The target is the excreted virulence factor EspC (Type VII ESX diderm) from Micromonosporaceae.

Target sequence, possibly one domain of the protein: MATDSLDELSTAVLGPSGRLGEVIADAPRLTHSVQALECDRRALLAAMTARAAADRHAEEQLAQRLTAYRQRTADVLHQAYGVDLGGET

Starting binder sequence: SKAEIRREIRRLWREAEQVNRLLIVLFIILLRRARAAEEEEEEEEEEEEEEEEEEDEEISAKLIRKARRLDRLIQARFRLLAAA

The two are predicted to dock like this:
């Protein structure tokens, strides 16, 4: 029950794997940034799957890490394509 | 034009951000329930938890589908932007 739902949520929260692969083709200067982000994605997926957040503090840290991951994704896309995804304009 | 594509991506991303926040909250709620179930094993609460879990699963499925749809739309727009 919870494991199947958590697995689906984990992948939905992190977004599709490999979506940043096209960024490397379009903006090779960002290769290191994309590779770091993909590494972080794998680490976050492993943490969510393992249910590594054992208390409220760990839960808050995990939620903060997930939010930061999405912000870093937005930052990479902004650098690659000129789309400011962090603010109103 | 590229400006129009960028504006649409920003709109879609904002909507996806709202869904993403709900997914994170829902993940934490489900994680807490799994931990609480390990600490307490009362049958009356178990029956009540099963009913709530079914509702949460339906809400989860709707949010997951919405997030995946938004991701597909956003990626399609980025491909258009790269091709322009």
């Amino acid at each position: 029950m919870a494991t199947d739902s958590l697995d689906e949520l984990s992948t939905a929260v992190l977004g599709p794997s490999g979506r940043l692969g096209e960024v490397i083709a379009d903006a090779p200067r960002l290769t290191h940034s994309v590779q770091a982000l993909e590494c972080d994605r794998r680490a976050l997926l492993a943490a969510m799957t393992a249910r590594a957040a054992a208390d409220r503090h760990a839960e808050e840290q995990l939620a903060q890490r997930l939010t930061a991951y999405r912000q870093r994704t937005a930052d990479v896309l902004h650098q690659a394509y000129g789309v400011d995804l962090g603010g109103e304009t | 034009s590229k400006a129009e594509i960028r504006r649409e991506i920003r709109r879609l991303w904002r909507e996806a951000e709202q869904v993403n926040r709900l997914l994170i909250v829902l993940f934490i709620i489900l994680l807490r329930r799994a931990r609480a179930a390990e600490e307490e094993e009362e049958e009356e609460e178990e029956e009540e938890e099963e009913e709530e879990e079914e509702e949460d699963e339906e809400i989860s499925a709707k949010l997951i589908r919405k997030a995946r749809r938004l991701d597909r739309l956003i990626q399609a727009r980025f491909r258009l932007l790269a091709a322009a």

All structures and binding outcomes here are in silico predictions from a model of the interface, not measurements.

The first variant carries the binder mutations N20→K, L23→M and R32→G, all in helix 1. Originally, N20 hydrogen-bonds to the backbone of target V13 and touches R70, L23 rests on target L9, A12 and V13, and R32 pairs with target E59 close to R56. Predicted binding is essentially unchanged, and the starting design remains the baseline. K20 and M23 preserve the earlier contacts, while G32 loses the salt bridge. Relief of repulsion from target R56 may offset that loss.

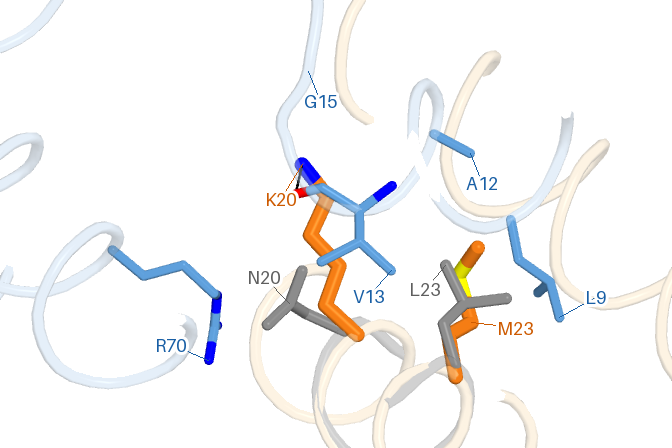
Binder N20→K and L23→M beside target L9, A12, V13 and R70, with old side chains in gray, new ones in orange and target residues in blue. In every panel, a dashed line is a polar contact in that particular model; a bond that most other predictions lack is treated as absent in the text.

The next variant combines L31→I in helix 1 with E57→I and F78→Y in helix 2. L31 lies against target R51, E57 grazes target M1 and S5, and F78 sits on target L77 and Y81. The modelled interaction gets weaker. I31 no longer reaches R51, I57 only brushes S5, and Y78 keeps both partners. The lost packing or a polar hydroxyl in a hydrophobic patch could be responsible.

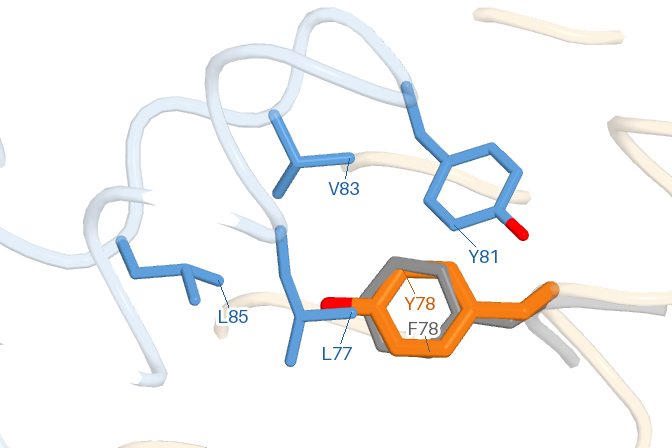
Binder F78→Y among target L77, Y81, V83 and L85.

F27→L replaces a helix 1 ring that contacts target L6, L9 and M48, and E57→L removes the glutamate near target M1 and S5. Predicted binding holds steady, and neither mutation is kept. L27 retains L9 and M48, while binder L31 picks up target L6, perhaps compensating for the smaller side chain. L57 remains peripheral.

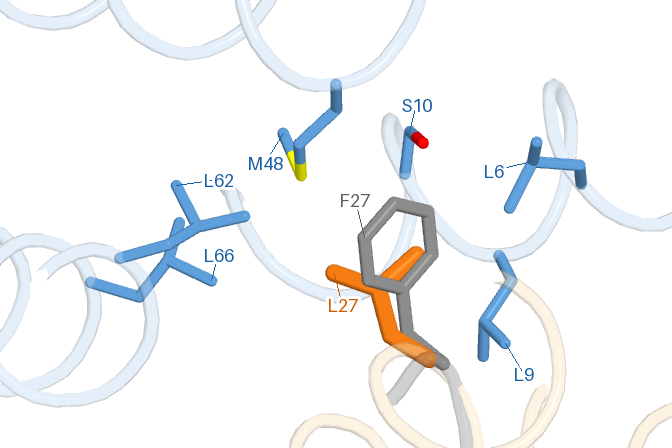
Binder F27→L with target L6, L9, M48 and L62.

R6→Y, I24→K and L26→Y all fall in helix 1. R6 hydrogen-bonds to the backbone of target Y81 and touches V83, I24 nestles among target V13, A63 and L66, and L26 meets target L9. The set is predicted to diminish binding. Y6 preserves the arginine's contacts, but K24 keeps only V13 and Y26 has no stable partner. A charge in the hydrophobic site around position 24 is a likely cost.

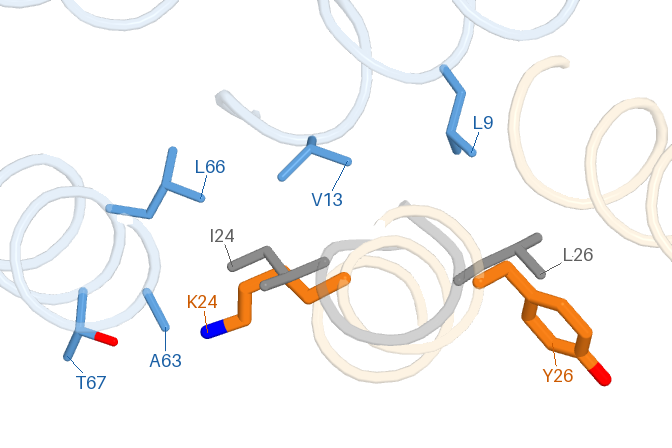
Binder I24→K and L26→Y near target L9, V13, A63 and L66.

L23→S shortens the side chain on target L9, A12 and V13, and D71→L replaces a helix 2 aspartate that touches target P16 and forms a salt bridge with R19. The modelled interaction gets far weaker. The binder cannot be placed reliably, so its new contacts are unknown. Removing a hydrophobic anchor from one helix and a charge pair from the other plausibly loosens both.

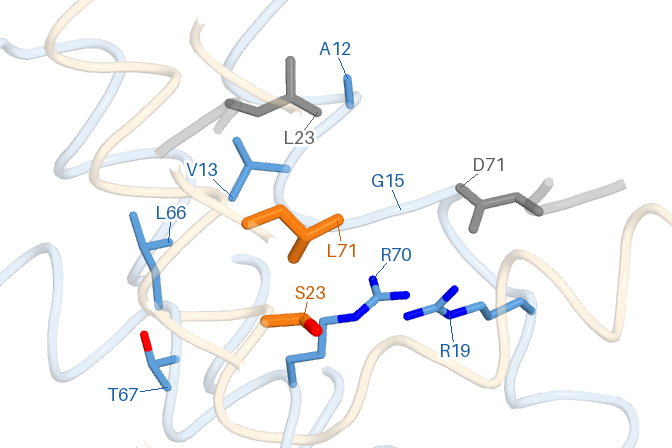
Binder D71→L and L23→S, overlaid on the baseline pose, with target A12, V13 and R19.

E17→M alters a helix 1 residue that forms a salt bridge with target R70, and F78→A removes the ring leaning on target L77 and Y81. The pair is predicted to diminish binding sharply. No dependable binding geometry emerges. Methionine cannot pair with arginine by charge, and alanine lacks the ring's surface, so either may contribute.

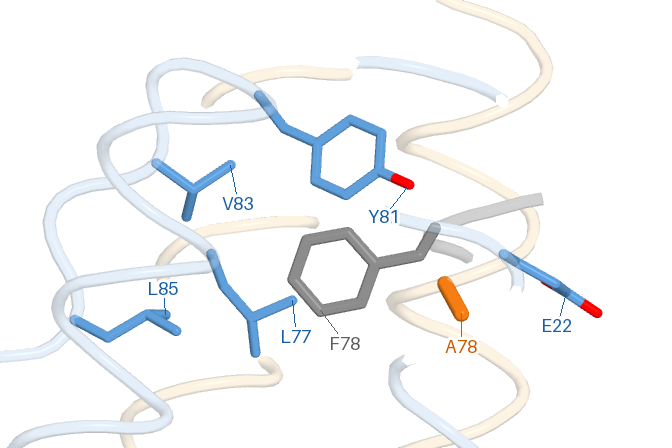
Binder F78→A, overlaid on the baseline pose, with target L77, Y81 and V83.

W13→R, L23→N and I24→F change the hydrophobic face of helix 1. W13 spans target R70, A74, L77 and L85, L23 covers target L9, A12 and V13, and I24 meets target V13, A63 and L66. The modelled interaction becomes much weaker, with no trustworthy placement of the binder. Polar groups at positions 13 and 23 probably suit these largely nonpolar surfaces poorly, and a ring may crowd position 24, but the effects cannot be separated.

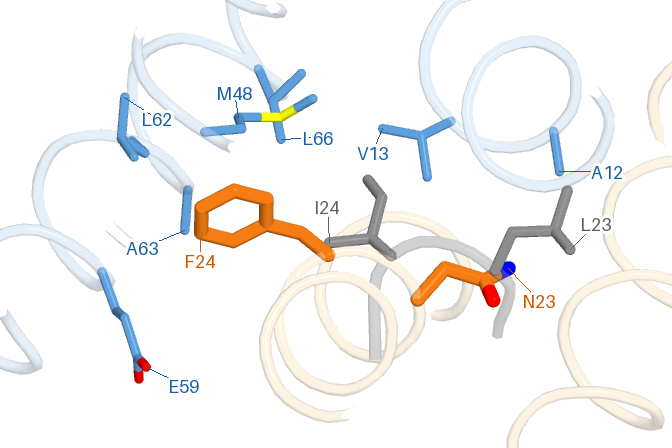
Binder I24→F and L23→N near target A12, V13, A63 and L66.

R6→N and R10→Q remove two arginines early in helix 1. R6 engages the target's Y81 backbone and V83, while R10 skims target V83, D84 and L85. Predicted binding diminishes steeply, and the arrangement of the complex becomes uncertain. The shorter, neutral side chains may lose both reach toward this target loop and attraction to its acidic D84.

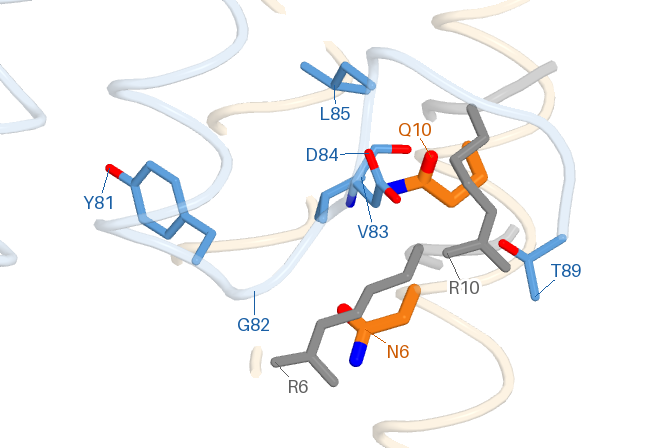
Binder R6→N and R10→Q, overlaid on the baseline pose, with target Y81, V83, D84 and L85.

E17→N and A34→E lie further along helix 1, where E17 pairs with target R70 and A34 just reaches target R51. This variant is predicted to boost binding and becomes the baseline, carrying both mutations forward. N17 holds R70 through a hydrogen bond, E34 forms a salt bridge with R51, and binder R68 gains a hydrogen bond to target T11. The benefit plausibly comes from adding a charge pair while keeping R70 engaged, although neither mutation is tested alone.

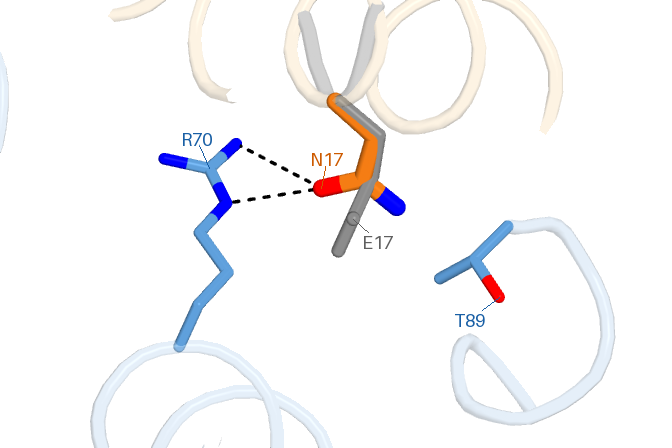
Binder E17→N with target R70 and T89.

A3→P, at the start of helix 1, accompanies D56→L and L63→M in helix 2. None of the original residues has a persistent target contact. The modelled interaction gets stronger, and all three mutations join the baseline. The new side chains also stay off the target, though binder S60 now rests against target L9. The contacts do not readily explain the gain, which may reflect a subtle change in how the helices sit.

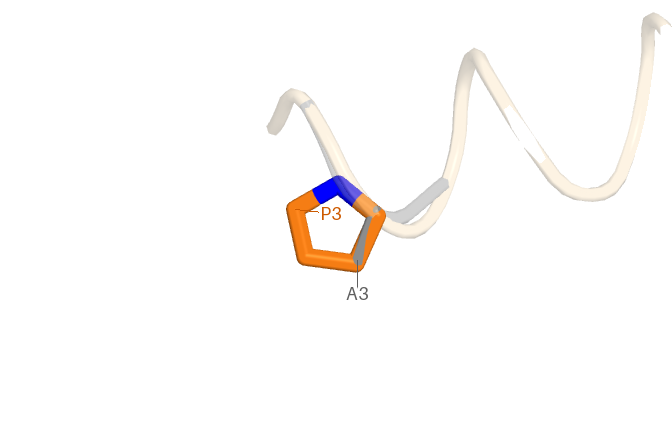
Binder A3→P, with no target residue close enough to be drawn.

L23→F enlarges the side chain on target L9, A12 and V13, while A67→N changes a helix 2 residue with no regular target partner. Together they are predicted to diminish binding greatly. F23 keeps the same neighbours, and N67 skims target A12, G15 and P16. Binder W13 and A16 gain contact with P16, but binder I24, F27 and I64 lose target V13, L9 and A12, respectively. This pattern suggests that the added bulk pries apart the surrounding packing.

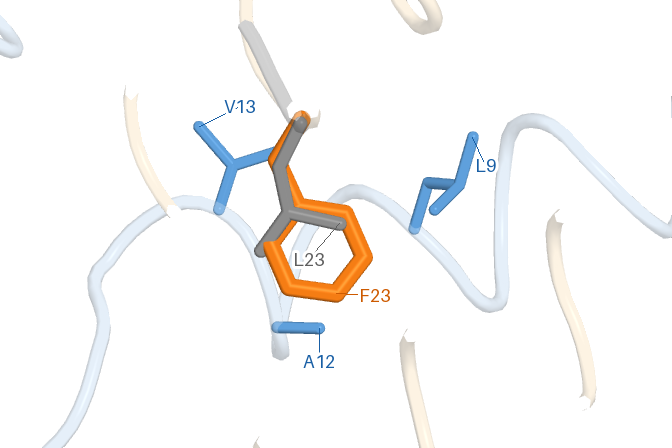
Binder L23→F against target L9, A12 and V13.

Another variant pairs A67→N with F78→R. A67 makes no lasting target contact, whereas F78 in the current baseline touches target L77, Y81 and V83. The result is a far weaker modelled interaction, without a reliable structure from which to read contacts. Exchanging an aromatic ring for a charge at this hydrophobic patch is a likely cause, though N67 may share the blame.

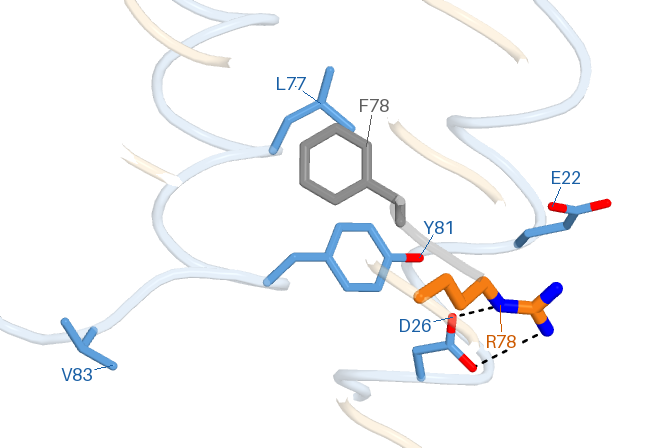
Binder F78→R with target E22, D26, L77, Y81 and V83.

E34→W and D71→L replace an acid on each helix. E34 hydrogen-bonds to target T3 and pairs with R51, and D71 touches target P16 and pairs with R19. Predicted binding is greatly diminished. W34 still lies against R51 and L71 against P16, but both salt bridges vanish, as do hydrogen bonds from binder R68 and Q75 to target T11 and E22. Nonpolar contact appears to be a poor substitute for charge pairing at one or both sites.

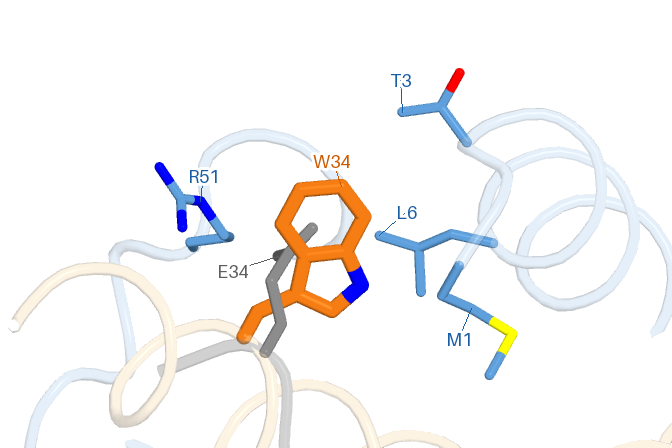
Binder E34→W near target M1, T3, L6 and R51.

S60→A, F78→R and A82→R all fall in helix 2. S60 meets target L9, F78 covers target L77, Y81 and V83, and A82 grazes target D26 and Y81. The modelled interaction gets much weaker. A60 keeps L9, R78 forms salt bridges with target E22 and D26, and R82 also pairs with D26. However, R78 leaves L77 and V83, and binder R6 and I9 lose V83 too. The new charge pairs apparently cannot make up for the lost hydrophobic packing.

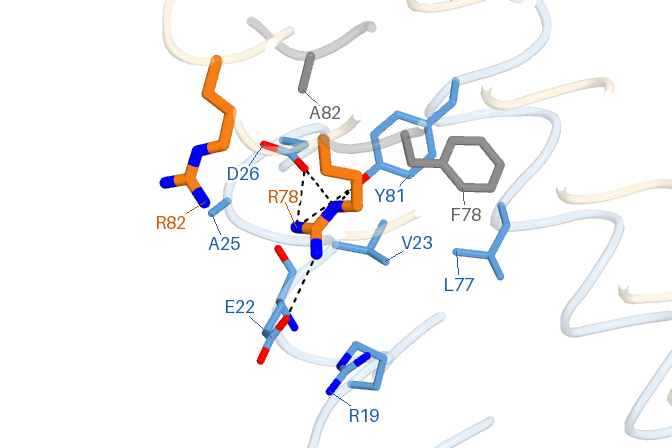
Binder F78→R and A82→R with target E22, D26, L77 and Y81.

Also in helix 2, E57→Q changes a residue now resting on target M1, while A67→N and I74→Y change two without consistent target contacts. The combination is predicted to diminish binding. Q57 only brushes the target's N-terminus, N67 hydrogen-bonds to the backbone of target A12, and Y74 hydrogen-bonds to target H78. Meanwhile, binder R68 loses its bond to target T11 and binder F78 loses target V83, so the larger side chains may displace more useful contacts.

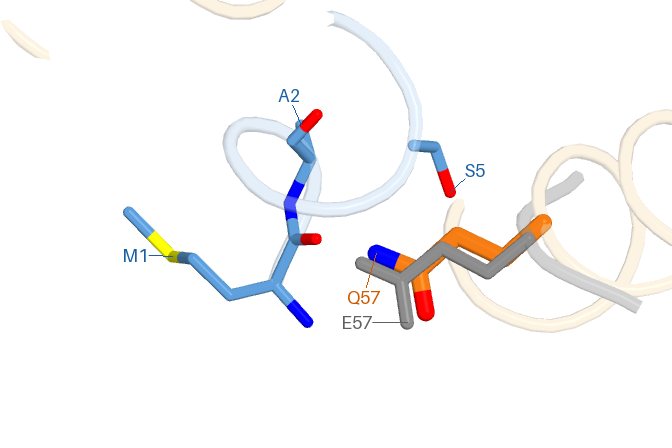
Binder E57→Q beside target M1, A2 and S5.

L23→F and F78→R next appear together, replacing the leucine on target L9, A12 and V13 and the ring on target L77, Y81 and V83. The modelled interaction weakens severely, and the binder's position is unresolved. Crowding at one site and charge at the other are plausible reasons, consistent with the earlier variants containing either mutation.

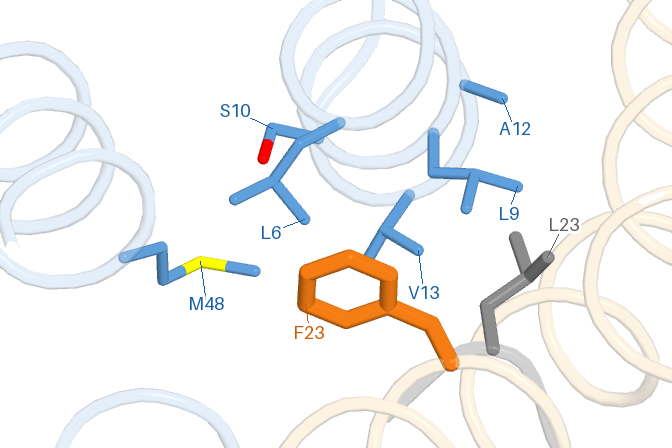
Binder L23→F near target L6, L9, A12 and V13.

I64→N and Q75→A alter helix 2, where I64 lies across target E8, L9 and A12 and Q75 hydrogen-bonds to target E22. Predicted binding diminishes. N64 makes only glancing contact with E8 and A12, A75 loses E22, and binder L26, F27 and R68 also shed contacts. The isoleucine may help seat both helices, although the missing hydrogen bond could matter as well.

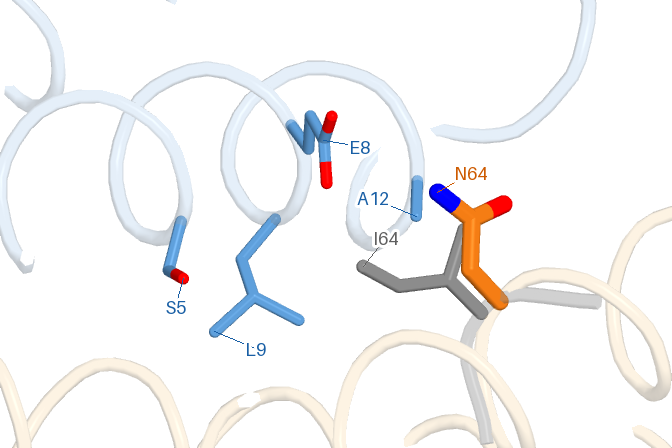
Binder I64→N with target S5, E8, L9 and A12.

A further variant combines E57→Q, I74→Y and F78→R. In the baseline, E57 touches target M1, I74 has no stable target partner, and F78 sits on target L77, Y81 and V83. The modelled interaction gets far weaker. The binder shifts, none of the new side chains holds a target contact, and binder W13 loses target L77. The hydrogen bonds to target T11 and E22 also disappear. Loss of the aromatic anchor is a likely contributor, since every variant with F78→R shows a large predicted drop.

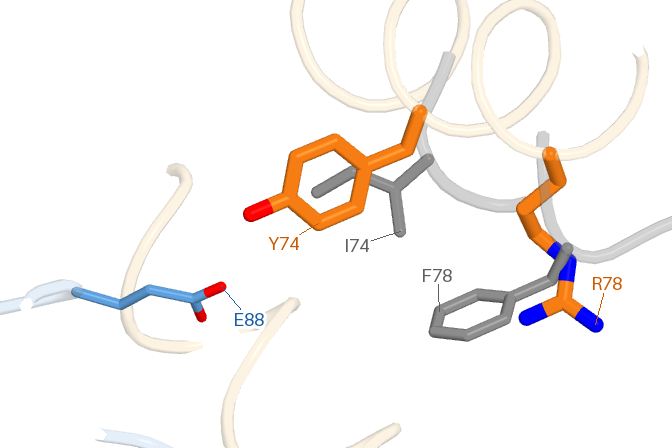
Binder F78→R and I74→Y, with the baseline binder overlaid on the variant's pose and target E88 drawn.

The best design overall carries A3→P, E17→N, A34→E, D56→L and L63→M. Its modelled interaction is far stronger than that of the starting design, and its interface is predicted with confidence.

Final binder sequence: SKPEIRREIRRLWREANQVNRLLIVLFIILLRRERAAEEEEEEEEEEEEEEEEEELEEISAKMIRKARRLDRLIQARFRLLAAA

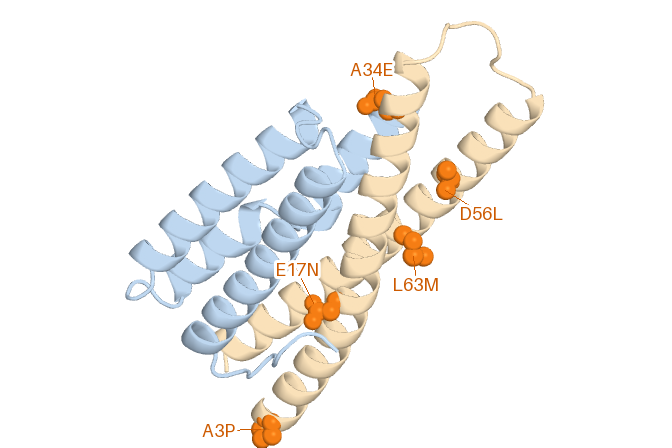
The whole final complex, with the target in pale blue, the binder in pale orange and side chains that differ from the start as orange spheres.

For this target, the predictions favor a closely fitted hydrophobic face supported by polar contacts, although the role of each position is inferred from mutations made in groups. Binder L23, I24, F27 and I64 cover the surface around target L9, A12, V13 and L66. Position 23 suits leucine or methionine, position 27 phenylalanine or leucine, and positions 24 and 64 isoleucine. Aromatic W13 and F78 hold the patch around target L77, and the long, basic R6 and R10 are worth keeping beside the adjoining target loop. Acids at binder positions 34 and 71 complement target R51 and R19, while a neutral hydrogen-bonding residue at 17 suffices for target R70.

The predictions disfavor polar or charged side chains at the hydrophobic anchors, bulky rings at 23 or 24, asparagine at 67, and nonpolar replacements for the two acids. New salt bridges or hydrogen bonds appear unhelpful when they cost existing hydrophobic packing, whereas changes outside the interface can still boost predicted binding.